Engineer: The binder covers a surface of strands and glycine-rich loops, where hydrophobic side chains lie among arginines. The target is a MoaD/ThiS family protein from a Gemmatimonadales bacterium, and the binder is an 80-residue minibinder.

Target sequence: MSQTIRVFVNAGAVDLPSGADVGAAVRAFDPALERQVASGTAFVTDGRGIEIDTESPLAGGAILRVIVRARRSEGADADA

Starting binder: SLKDEIRGLKILGEVTALVNDVKLFIKRGIDAKDVLQVIKNIQADLKEEIAKQKLSKKIKRKLRALYRELDSLTIQVKAN

Analyst: Every structure and effect here comes from a computer prediction, not a measurement. Two binder helices cover the target's Phe8 and Ile63, with acidic residues facing its Arg6, Arg48 and Arg65. Each step mutates the binder and is compared with the baseline, the best design so far.

Engineer: Gln37, in helix 2, rests against the target's Gly60 and Gly61. How does Gln37Met change predicted binding?

Analyst: It erodes it badly. No reliable bound pose emerges, which suggests that this glycine loop, with its accessible backbone, suits a polar amide better than methionine.

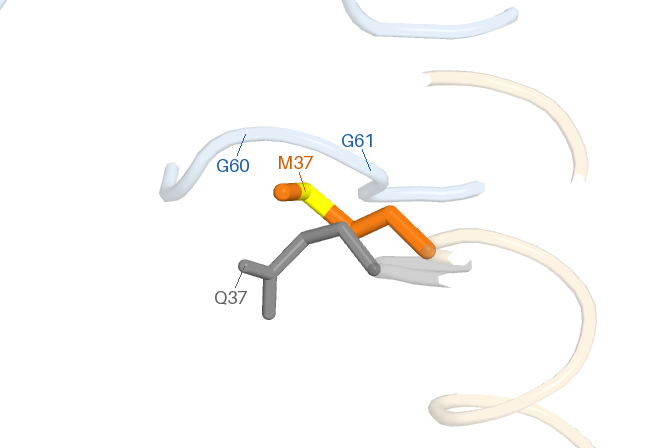
Gln37Met beside target Gly60 and Gly61, with the old side chain gray, the new one orange and target residues blue. In every panel, a dashed line is a polar contact in that particular model; the discussion ignores those that don't recur across predictions.

Engineer: Val38, in helix 2, sits against the target's Phe8, Gly61 and Ile63. Does Val38Asn improve predicted binding, or is it a liability?

Analyst: It's a serious liability, and the binder's placement becomes uncertain. Asparagine probably buries a polar group on a hydrophobic patch without satisfying its hydrogen bonds.

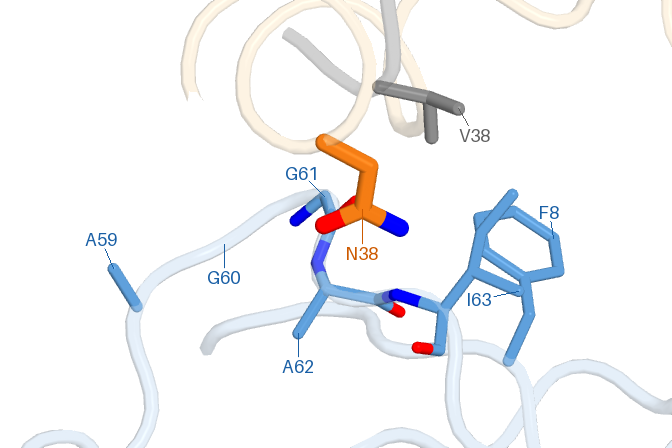
Val38Asn laid onto the baseline pose, near target Phe8, Gly61 and Ile63.

Engineer: Back at Gln37 and the target's glycine loop, is Gln37Trp better, worse or a tie?

Analyst: Far worse in the prediction, with no convincing complex. Like methionine, tryptophan removes the amide, and its bulk may also be hard to fit against the loop.

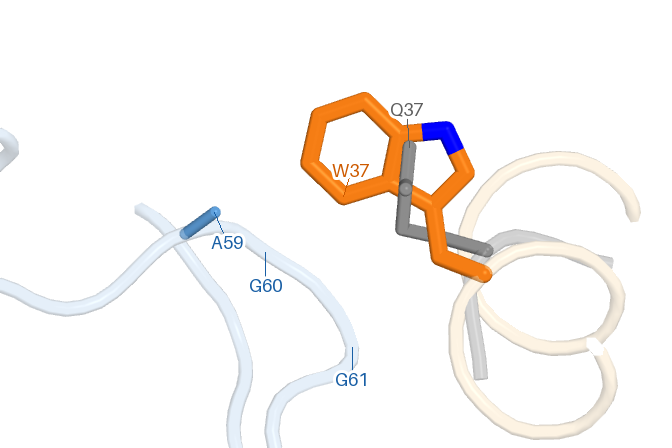
Gln37Trp near target Ala59, Gly60 and Gly61.

Engineer: Asn41, in helix 2, hydrogen-bonds to the backbone of the target's Gly60 and Gly61. Does Asn41Asp raise, lower or preserve computed binding?

Analyst: It lowers it sharply, leaving the pose unresolved. Aspartate has nearly the same shape but cannot donate a hydrogen bond, so it probably sets a negative charge against backbone carbonyls that need a donor.

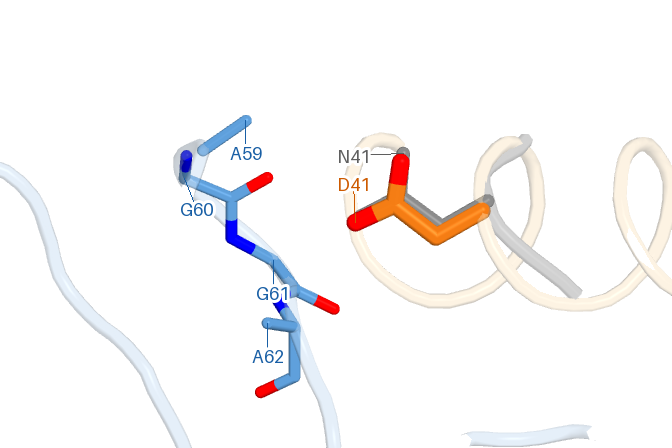
Asn41Asp laid onto the baseline pose, near target Gly60, Gly61 and Ala62.

Engineer: Glu49, in helix 2, leans on the target's Arg48 and forms a salt bridge with it. Any predicted binding penalty from Glu49Pro?

Analyst: None to speak of, and no bonus either, so Glu49 stays. Proline makes no lasting target contact, while the binder's Glu14 now touches Arg48. Other acidic binder residues around that arginine may cover the loss.

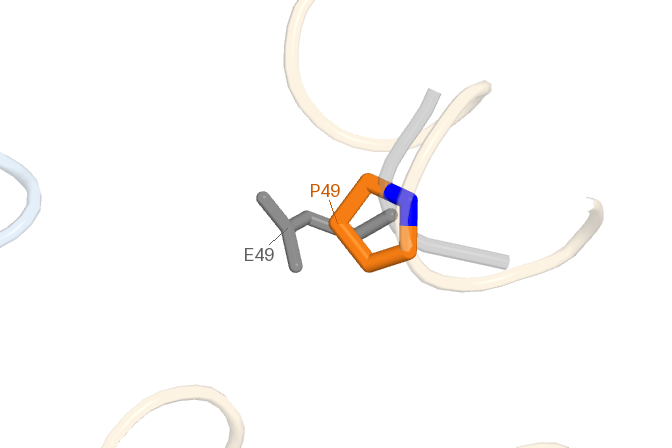
Glu49Pro, with the old binder laid onto the new pose and no target residue close enough to draw.

Engineer: Asp34, in helix 2, lies against the target's Arg6 in a salt bridge. Is the Asp34Asn variant expected to bind less well than the baseline?

Analyst: Yes, far less well, with no dependable pose. Asparagine keeps the size and drops the charge, so this salt bridge appears to matter more than the one from Glu49.

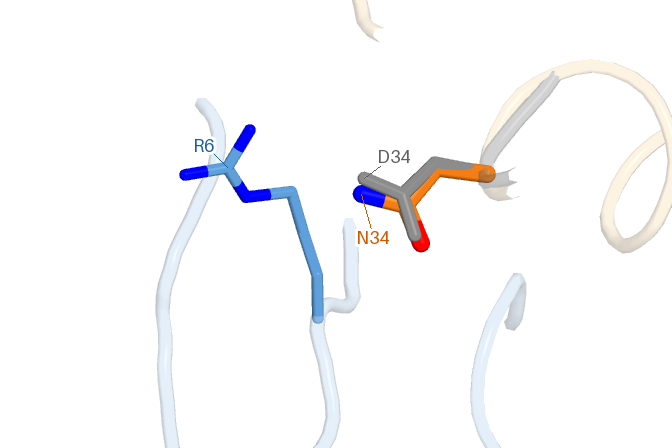
Asp34Asn laid onto the baseline pose, beside target Arg6.

Engineer: Phe25, in helix 1, covers the target's Phe8 and Ala11. What does Phe25Asn do to modelled binding?

Analyst: It erodes it severely, and no clear docking remains. A small polar side chain probably cannot replace the broad nonpolar contact of the ring.

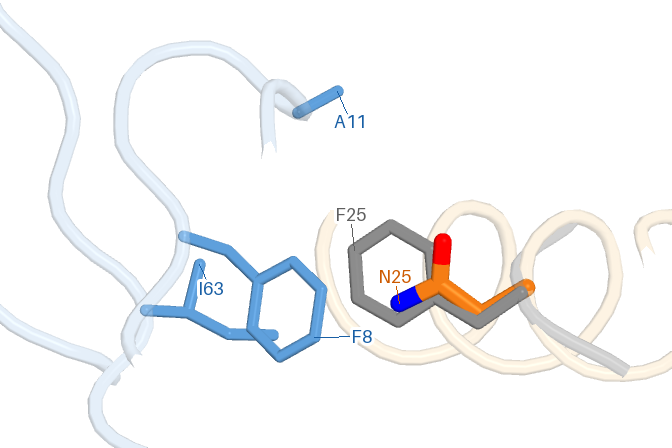
Phe25Asn laid onto the baseline pose, near target Phe8, Ala11 and Ile63.

Engineer: Phe25Asp replaces that same ring over the target's Phe8 and Ala11. An improvement or a liability?

Analyst: A large predicted liability, again without a trustworthy pose. Neutral and charged replacements both fail, which points to the missing hydrophobic ring as the shared cause.

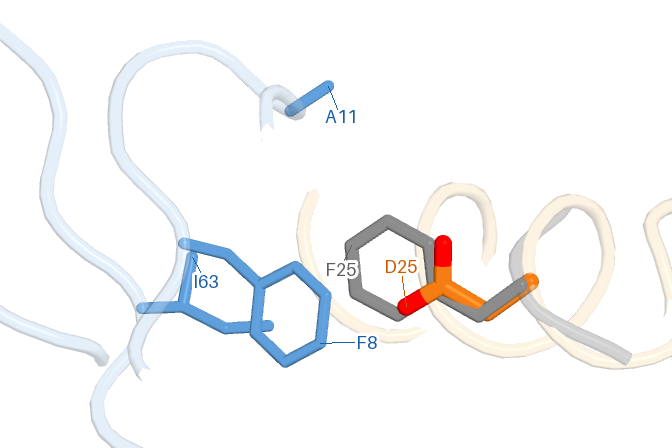
Phe25Asp laid onto the baseline pose, near target Phe8, Ala11 and Ile63.

Engineer: Asp34Glu lengthens the acid paired with the target's Arg6. Better, worse or a tie?

Analyst: Worse, as computed. Glu34 keeps the salt bridge but loses the close packing on Arg6. The binder's Gln37 also leaves target Gly61, and its Glu49 loses the bridge to target Arg48. The extra length may nudge helix 2 out of place.

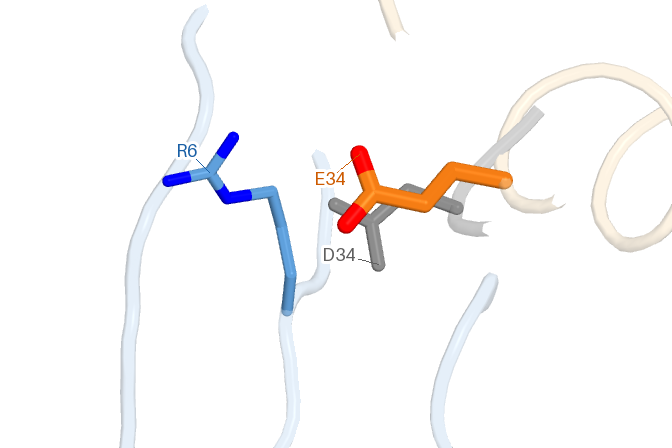
Asp34Glu beside target Arg6.

Engineer: Asp45, in helix 2, touches the target's Arg48. Does Asp45Asn raise, lower or preserve predicted binding?

Analyst: It lowers it greatly, and the complex becomes doubtful. Although Asp45 shows no salt bridge in the baseline, its negative charge beside the arginine probably matters.

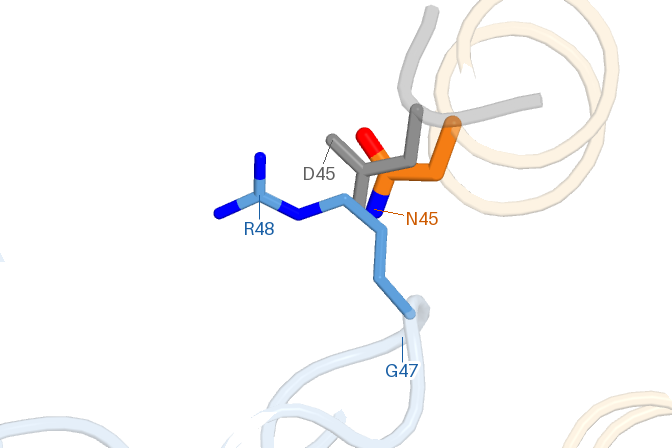
Asp45Asn near target Gly47 and Arg48.

Engineer: Asp31, in the loop between helices 1 and 2, has no consistent contact with the target. Any binding penalty from Asp31Pro?

Analyst: None; it's a predicted bonus, and this variant becomes the baseline. Pro31 only grazes the target's Arg6, so contacts hardly explain the gain. Proline may stiffen the loop in a shape that suits the complex.

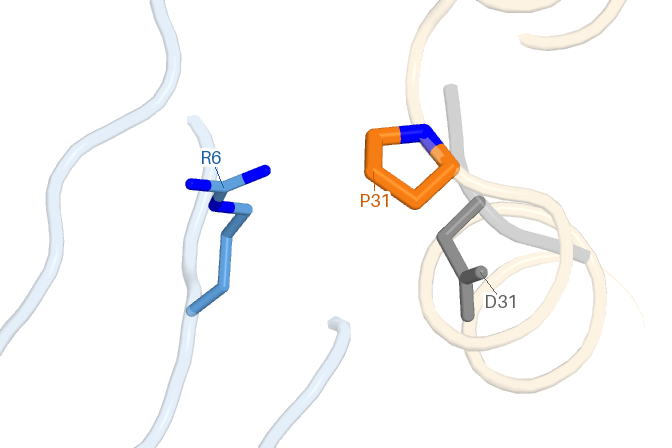
Asp31Pro near target Arg6.

Engineer: With Pro31 in place, Asp34Gln changes the salt-bridge partner of the target's Arg6. Is it expected to bind less well than the baseline?

Analyst: Yes, much less well, and the binder cannot be placed with confidence. As with asparagine, a neutral amide seems to offer nothing in exchange for the lost charge.

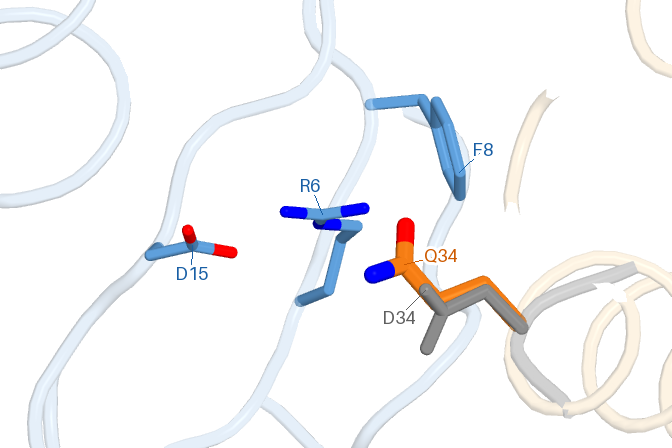
Asp34Gln laid onto the baseline pose, near target Arg6, Phe8 and Asp15.

Engineer: At the same contact with the target's Arg6, how does Asp34Trp change modelled binding?

Analyst: It erodes it, though less than glutamine does. Trp34 spreads over the target's Ile5, Arg6 and Gly60, and that wider packing may partly repay the missing salt bridge.

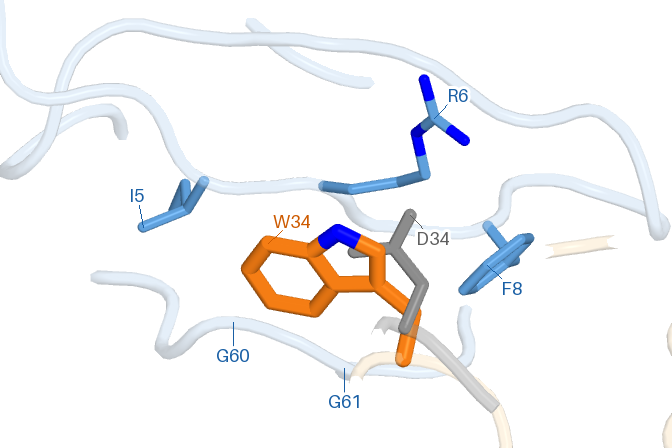
Asp34Trp near target Ile5, Arg6 and Gly60.

Engineer: Does Asp34Thr, also opposite the target's Arg6, improve predicted binding, or is it a liability?

Analyst: It's a major liability, with no settled pose. Threonine has neither aspartate's charge nor tryptophan's broad surface, which probably leaves little to hold this site.

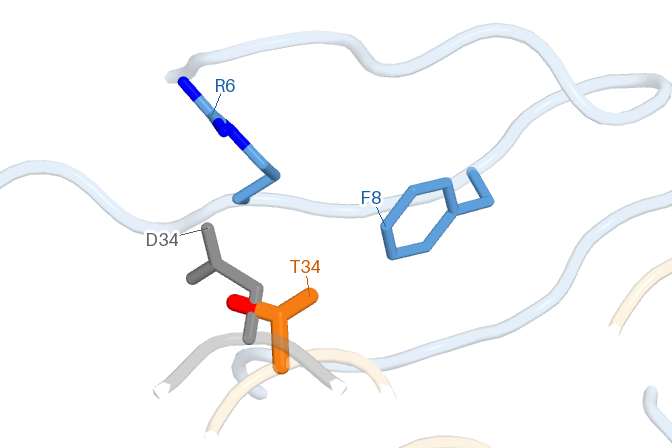
Asp34Thr near target Arg6 and Phe8.

Engineer: Asp21, in helix 1, forms a salt bridge with the target's Arg65. Is Asp21Glu better, worse or a tie?

Analyst: Better in the prediction, so it joins Pro31 in the baseline. Glu21 keeps the bridge. At the target's Arg48, the binder's Glu14 gains a salt bridge while its Asp45 loses its packing. The longer acid may reach Arg65 more comfortably. The same swap hurts at position 34, so the preferred length seems to depend on the site.

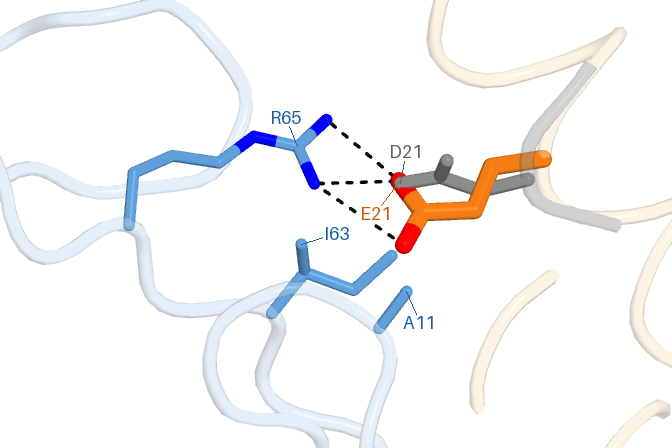
Asp21Glu near target Ala11, Ile63 and Arg65.

Engineer: Leu18, in helix 1, rests on the target's Gly47 and Ile63. Does Leu18Asp raise, lower or preserve computed binding?

Analyst: It raises it, and the mutation is carried forward. Asp18 keeps those contacts and adds a salt bridge to the target's Arg65. The binder's Glu14 shifts its bridge from target Arg48 to Arg65 and touches target Gly49, while the binder's Ile42 meets target Ile63. Position 18 looks like a hydrophobic site, but an arginine within reach probably makes an acid more useful.

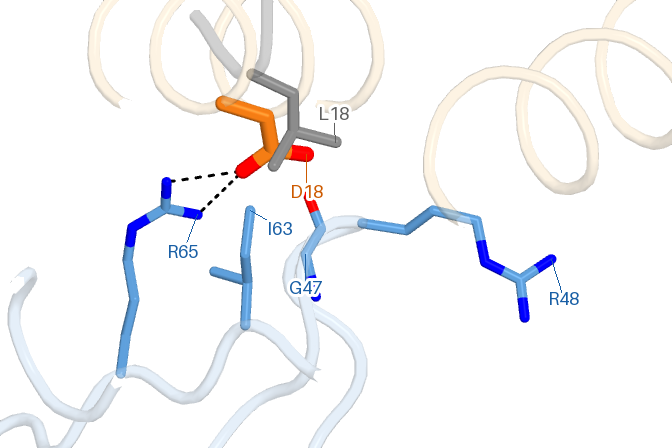
Leu18Asp near target Gly47, Arg48, Ile63 and Arg65.

Engineer: Glu49 still lies against the target's Arg48 and pairs with its charge. Any predicted penalty from Glu49Gln?

Analyst: Essentially none, and no bonus, so the baseline stands. Gln49 only brushes Arg48. The binder's Glu48 loses its bridge to that arginine, but its positive Lys52 is no longer close to it either, so lost attraction and eased repulsion may offset each other. As with proline, the charge at 49 seems dispensable.

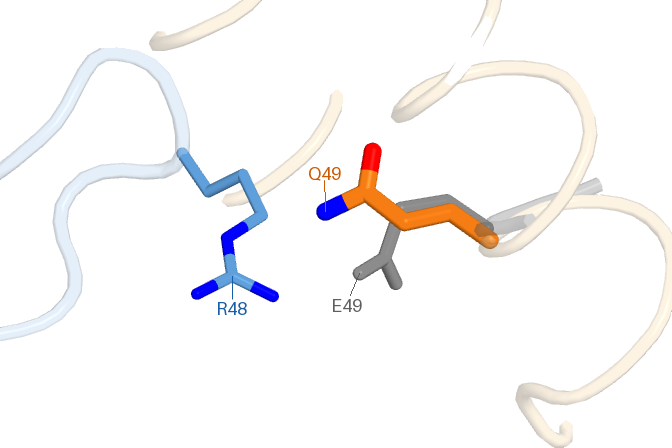
Glu49Gln beside target Arg48.

Engineer: Which design ranks best overall?

Analyst: Leu18Asp/Asp21Glu/Asp31Pro, which is predicted to bind far better than the start and has a confidently modelled interface.

Its sequence: SLKDEIRGLKILGEVTADVNEVKLFIKRGIPAKDVLQVIKNIQADLKEEIAKQKLSKKIKRKLRALYRELDSLTIQVKAN

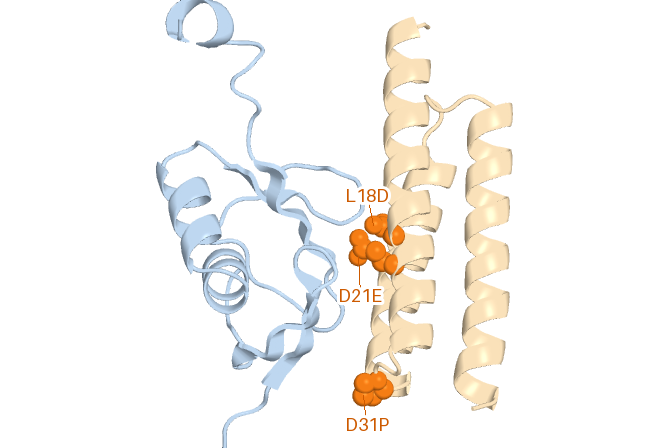
The whole final complex, with the target pale blue, the binder pale orange and the side chains of Leu18Asp/Asp21Glu/Asp31Pro as orange spheres.

Engineer: What does this target want from a binder?

Analyst: The predictions favor a hydrophobic center, with the binder's Phe25 and Val38 covering the target's Phe8 and Ile63 patch. Beside it, they favor the amides Gln37 and Asn41 against the target's Gly60 and Gly61 loop.

Around that center, they favor acids matched to the target's arginines: a short Asp34 for Arg6, Asp45 for Arg48, and Asp18 with the longer Glu21 for Arg65. Proline is preferred to aspartate at binder loop position 31, while position 49 tolerates proline or glutamine without benefit.

They disfavor small polar residues at binder positions 25 and 38, large hydrophobic ones at 37, an acid at 41, losing the charge at 34 or 45, and lengthening the acid at 34.